Engineer: The target is Protein ApaG from Alphaproteobacteria.

Target sequence: MTTLPYEAETEGVVVRVRPTFLDDESSPTEHRFMWAYRVEIENRGTRTLQLVTRHWRITDRDGRVQEVNGAGVVGQQPILPPGGRFEYTSGAPLSAPSGLMQGIYRMTDEQGGYLDARIPLFALDSPYDQRAPS

Starting minibinder sequence: DENEIYYVRARIVATKKEVVDKLLKIILGDPAFDLLSVKVKDPEGEDARPGAKLYILLIKTKNKHLKKLLKILEDFKEENKDKMKMEVLVMQP

Analyst: Every structure and binding outcome discussed here is computed, not measured.

Engineer: If we introduce Y7W into the binder's first strand, should we expect an improvement?

Analyst: Yes, improvement is expected, and this variant becomes the incumbent. Tyrosine rests against the target's R32, M34 and P93, while tryptophan keeps to M34 and P93. Its larger ring may cover that nonpolar patch better.

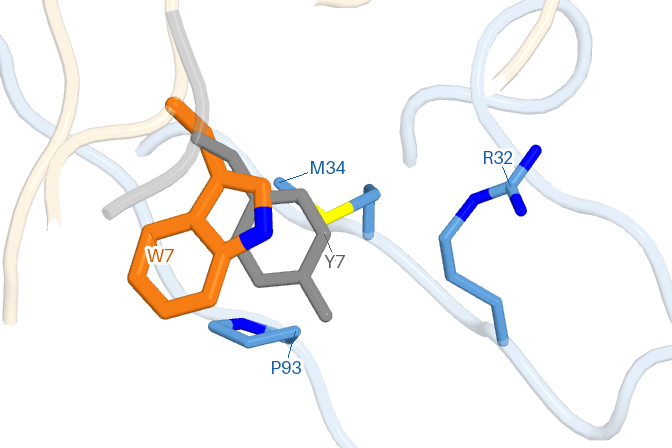
Y7W, with the old side chain in gray, the new one in orange and target residues R32, M34 and P93 in blue. Each close-up shows one of several predicted models, with close polar atoms joined by dashes; some don't hold up in repeat predictions, and the text doesn't count them.

Engineer: With W7 carried forward, what is your best estimate for I56V, in the third strand?

Analyst: It preserves binding, by this estimate, so the incumbent stays. Valine still lies against the target's D24 and E25, which suggests that isoleucine's extra carbon adds little.

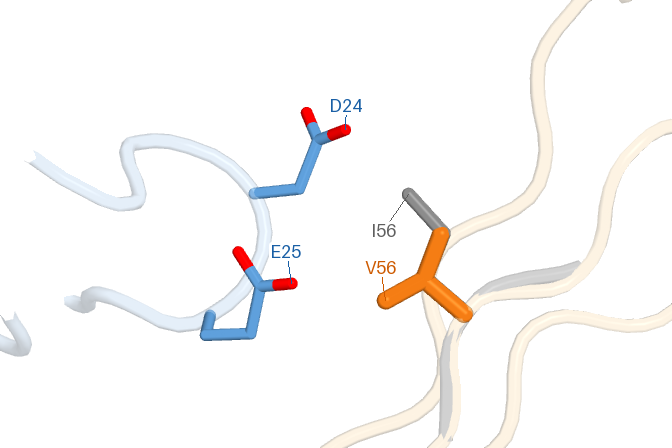
I56V beside target residues D24 and E25.

Engineer: What happens to affinity with S37Y, in the second strand?

Analyst: Predicted affinity falls sharply. Serine only grazes the target's E25 and R32, and with tyrosine the binder has no reliable placement on the target. There may be too little room for a ring.

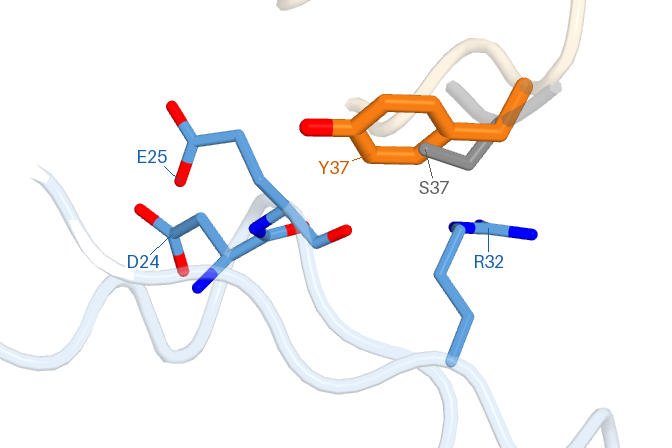
S37Y with target residues D24, E25 and R32.

Engineer: Should we expect R9M, in the first strand, to improve the binder?

Analyst: No, expect a large decline. Arginine lies against the target's E25 and forms a salt bridge with it. Methionine gives no dependable bound structure, perhaps because it offers that acid neither a charge nor a hydrogen bond donor.

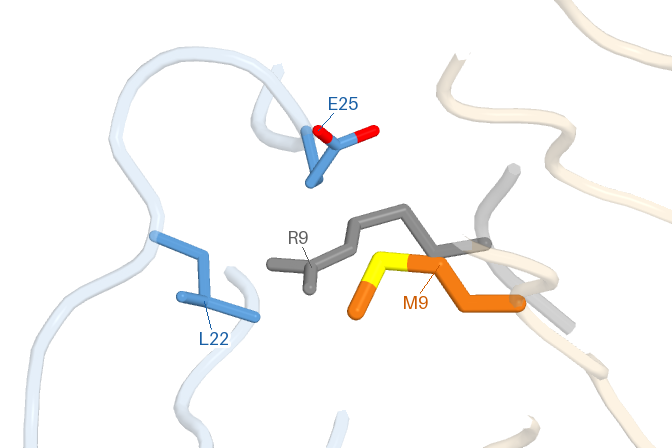
R9M near target residues L22 and E25.

Engineer: Would you estimate that I56K strengthens, weakens or preserves binding?

Analyst: It preserves predicted binding, and the incumbent keeps isoleucine. Lysine gives up close packing against the target's E25 but forms salt bridges with D24 and E25. Meanwhile, the binder's R9 and K39 lose their bridges to those acids, so the gains and losses may cancel.

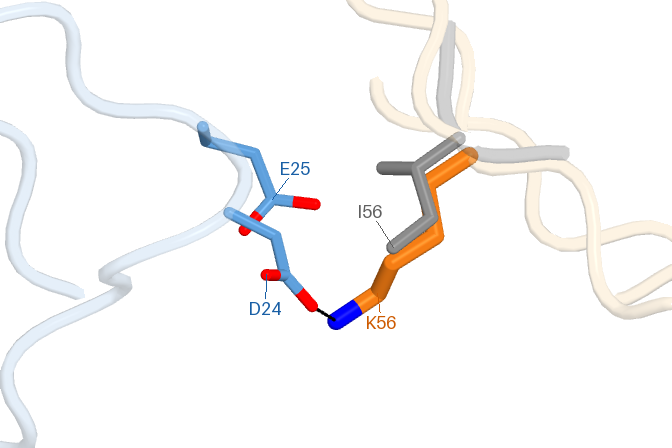
I56K beside target residues D24 and E25.

Engineer: How does affinity respond to L89S, in the fourth strand?

Analyst: It drops steeply in the prediction. Leucine sits against the target's T89, whereas serine makes no lasting contact, and the binder's nearby M91 loses the target's L22 and S90. A small polar side chain probably leaves this stretch underfilled.

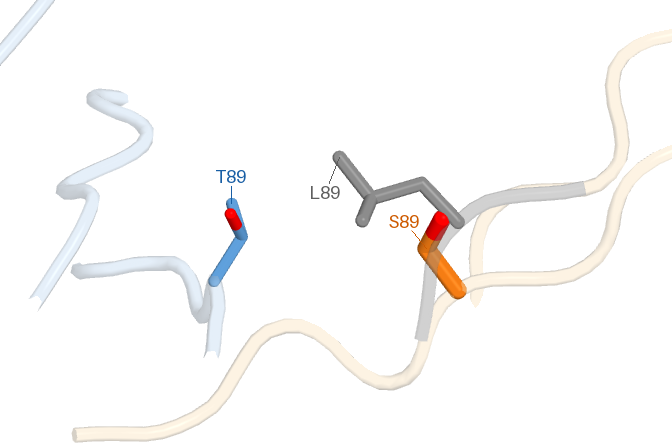
L89S with target residue T89.

Engineer: If we introduce Q92W further along that strand, should the binder improve?

Analyst: No, expect a decline. Glutamine hydrogen bonds to the target's R54, and its backbone bonds to the target's Y37 and S90. Tryptophan keeps only the S90 bond and leans on the target's V74. That nonpolar contact apparently does not repay the lost polar ones.

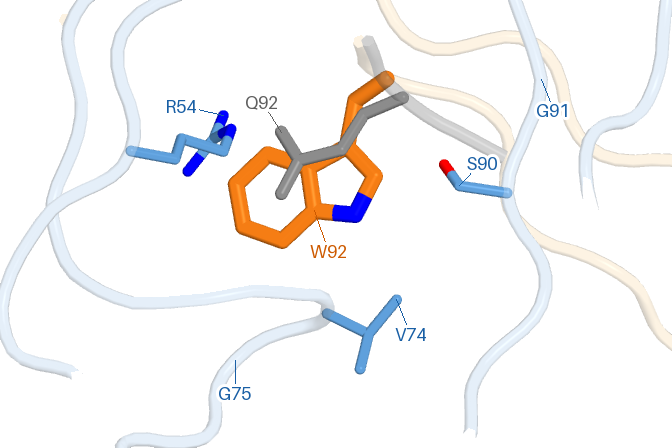
Q92W among target residues R54, V74, G75, S90 and G91.

Engineer: What is your estimate for Q92E?

Analyst: It weakens predicted binding. Glutamate keeps the backbone bonds to the target's Y37 and S90, forms a salt bridge with R54 and adds a hydrogen bond to the backbone of V74. These contacts look favorable and do not explain the decline.

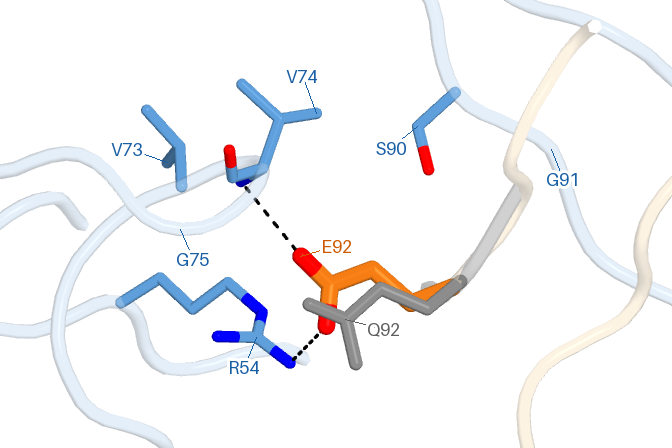
Q92E among target residues including R54, V74 and S90.

Engineer: What happens to affinity when L36M enters the second strand?

Analyst: Modelled affinity holds steady, and leucine stays. Leucine rests on the target's R32, while methionine only brushes E30 and R32. The binder's W7 picks up contact with R32, which may compensate.

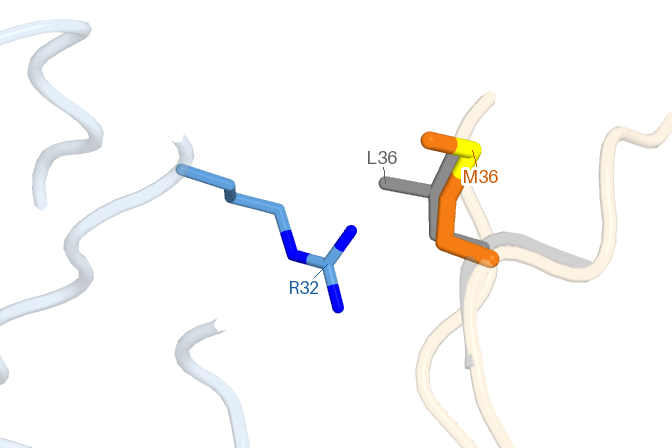
L36M beside target residue R32.

Engineer: Should we expect a gain from L58Y, in the third strand?

Analyst: No, expect a large decline. Leucine nestles among the target's E25, R32 and M34, and the tyrosine variant has no trustworthy bound arrangement. A longer, rigid side chain probably crowds that space.

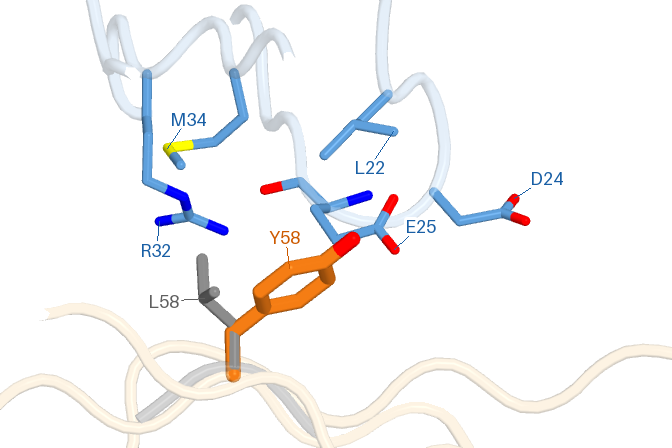
L58Y laid onto the earlier design's pose, with target residues L22, D24, E25, R32 and M34.

Engineer: Does L89Y strengthen, weaken or preserve binding, by your estimate?

Analyst: It is predicted to weaken it greatly. Tyrosine still meets the target's T89, but contacts shift elsewhere. The binder's P93 gains the target's W56 and M101, while binder residues K39 and I56 lose contacts with the target's D24, and binder M91 loses target L22. The ring may push the binder into a poorer seating.

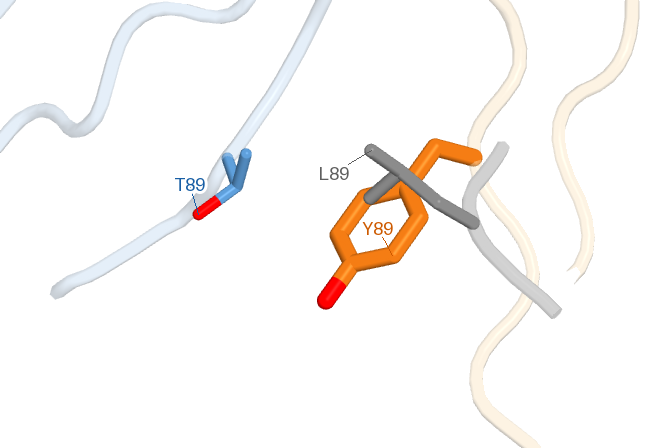
L89Y with target residue T89.

Engineer: And what happens to affinity with L89F?

Analyst: Predicted affinity falls, though less than with tyrosine. Phenylalanine reaches the target's A36 and S90 as well as T89, but the binder's M91 again loses the target's L22. Serine and tyrosine share that loss, so leucine may be the size that keeps M91 in place.

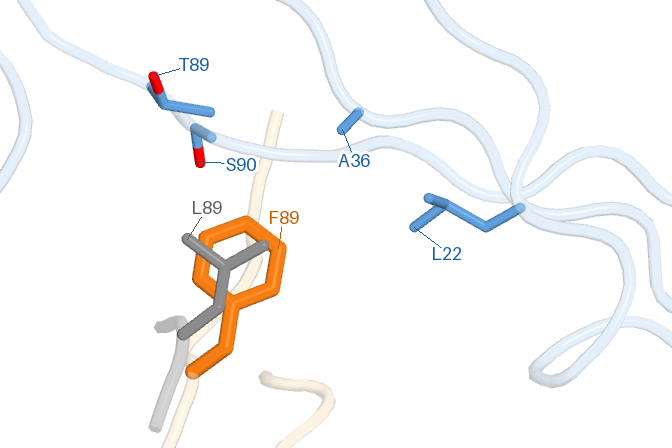
L89F among target residues L22, A36, T89 and S90.

Engineer: If we introduce W7V, should we expect the binder to improve?

Analyst: No, expect a steep decline. Tryptophan covers the target's M34 and P93, whereas valine scarcely reaches M34. The binder's L36 also loses the target's R32, and new contacts with the target's S90 do not appear to compensate. This position seems to need a broad surface.

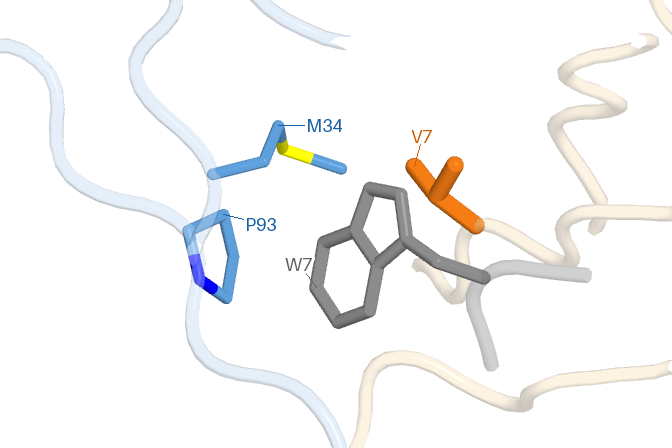
W7V beside target residues M34 and P93.

Engineer: Could you estimate the effect of R9K on binding?

Analyst: It weakens it greatly, by this estimate. Lysine keeps both the packing and the salt bridge with the target's E25, so the local contacts do not explain the drop. The binder's K39 loses its bridge to the target's D24, and binder M91 loses target L22, but each loss also occurs in variants that hold steady.

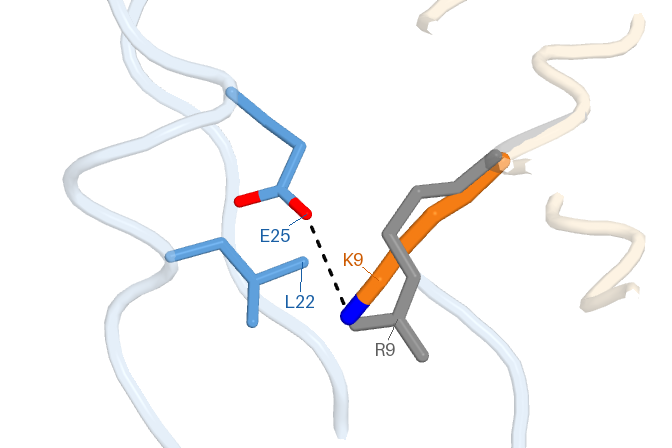
R9K near target residues L22 and E25.

Engineer: What does E4Y, in the loop before the first strand, do to affinity?

Analyst: Computed affinity stays about level, so the edit is not kept. Glutamate only skims the target's N69, and tyrosine is similarly loose against R54 and V68. The position seems too peripheral for the swap to matter.

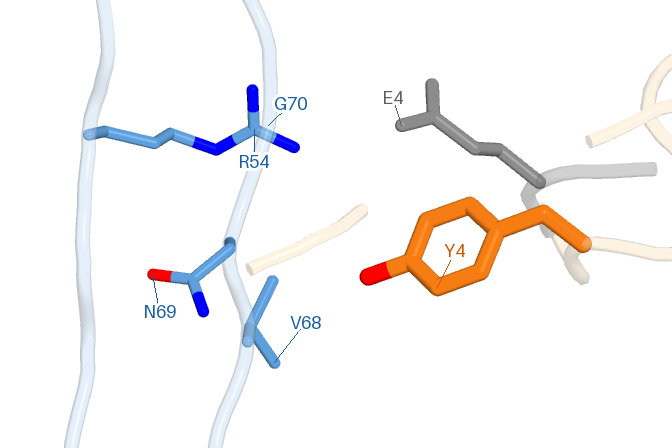
E4Y near target residues R54, V68, N69 and G70.

Engineer: Should I56Y be expected to improve the binder?

Analyst: No, expect a large decline. Tyrosine keeps isoleucine's contact with the target's D24 but loses E25. Valine and lysine, both tolerated, each engage E25 in some way, so the trouble may be that loss or the bulk of the ring.

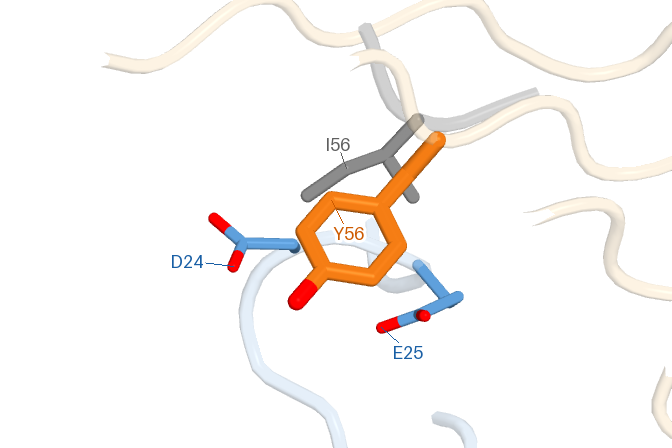
I56Y beside target residues D24 and E25.

Engineer: Would you estimate that R9S strengthens, weakens or preserves binding?

Analyst: It strengthens predicted binding, and this variant, which also carries W7, becomes the incumbent. Serine stays against the target's E25, with a hydrogen bond replacing arginine's salt bridge. The binder's R11 now bridges to both D24 and E25, while its K39 trades a bridge with D24 for a bond to that residue's backbone. Positions 9 and 11 point to the same side of the strand, so shortening one plausibly lets the other reach the acids.

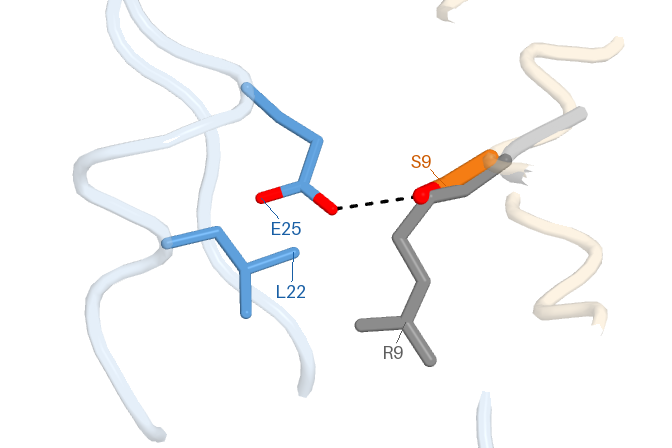
R9S near target residues L22 and E25.

Engineer: What happens to affinity when Y6F is added to that incumbent?

Analyst: Predicted affinity holds steady, and tyrosine stays. Neither ring at this first-strand position keeps in contact with the target, so removing the hydroxyl probably changes little at the interface.

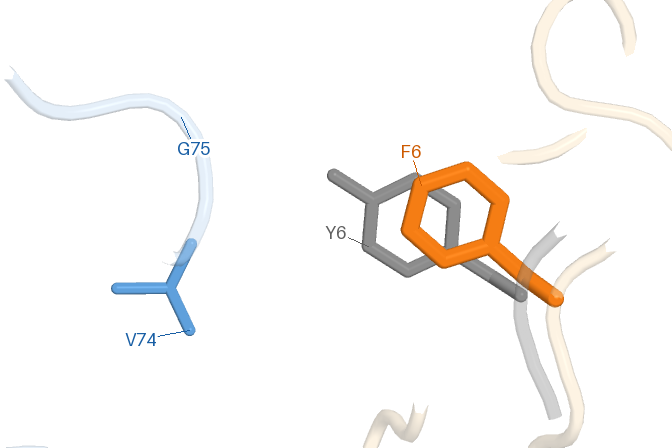
Y6F with target residues V74 and G75.

Engineer: If we introduce S9L, should we expect an improvement?

Analyst: No, expect a large decline. Leucine touches the target's E25 but cannot make serine's hydrogen bond. The binder's R11 loses its bridge to the target's D24, and binder residues L36 and M91 lose the target's R32 and S90, respectively. As with methionine, a sizeable nonpolar group seems ill suited beside these acids.

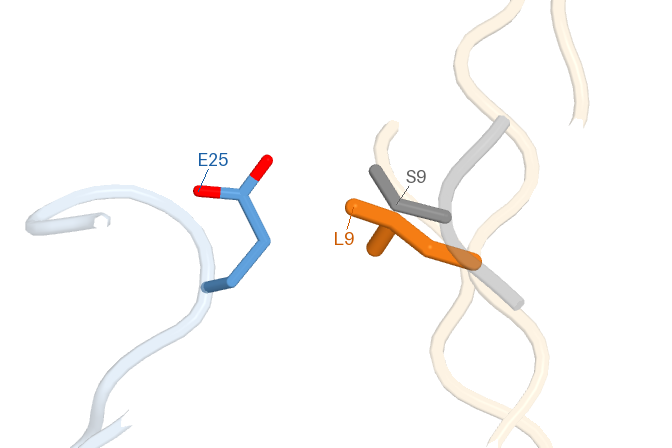
S9L beside target residue E25.

Engineer: Which design is best overall?

Analyst: The incumbent carrying Y7W and R9S. It is predicted to bind far better than the start, and its interface is modelled with confidence.

Final sequence: DENEIYWVSARIVATKKEVVDKLLKIILGDPAFDLLSVKVKDPEGEDARPGAKLYILLIKTKNKHLKKLLKILEDFKEENKDKMKMEVLVMQP

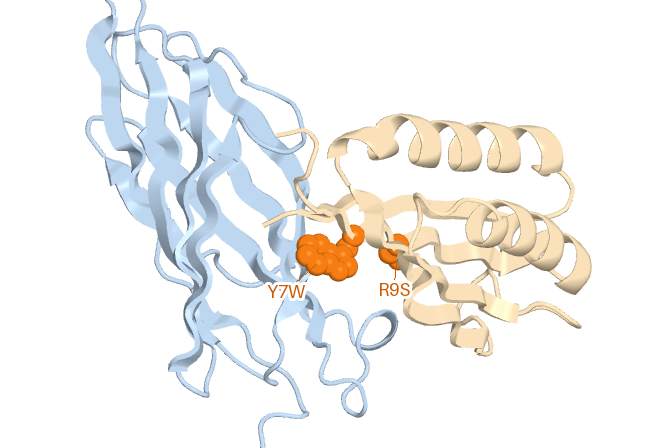
The whole final complex, with the target in pale blue, the binder in pale orange and the side chains changed by Y7W and R9S as orange spheres.

Engineer: What does this target want from a binder?

Analyst: The predictions favor a broad aromatic side chain at binder position 7, over the target's M34 and P93, with tryptophan ahead of tyrosine and far ahead of valine. At the target's acidic D24 and E25, they favor a small hydrogen-bonding serine at binder position 9, with the binder's R11 and K41 supplying salt bridges and its K39 bonding to the target backbone. Methionine, leucine and lysine all fare poorly at position 9.

They also favor leucine at binder positions 58 and 89, with binder M91 reaching the target's L22, and glutamine at binder position 92 facing the target's R54. Binder position 56 accepts isoleucine, valine or lysine, and the edits at 4, 6 and 36 make little difference.

The predictions argue against tyrosine at binder positions 37, 56 and 58, against serine or a ring at 89, and against tryptophan or glutamate at 92. An added salt bridge or a wider contact does not by itself raise predicted affinity, so each edit is best judged together with what its neighbors gain and lose.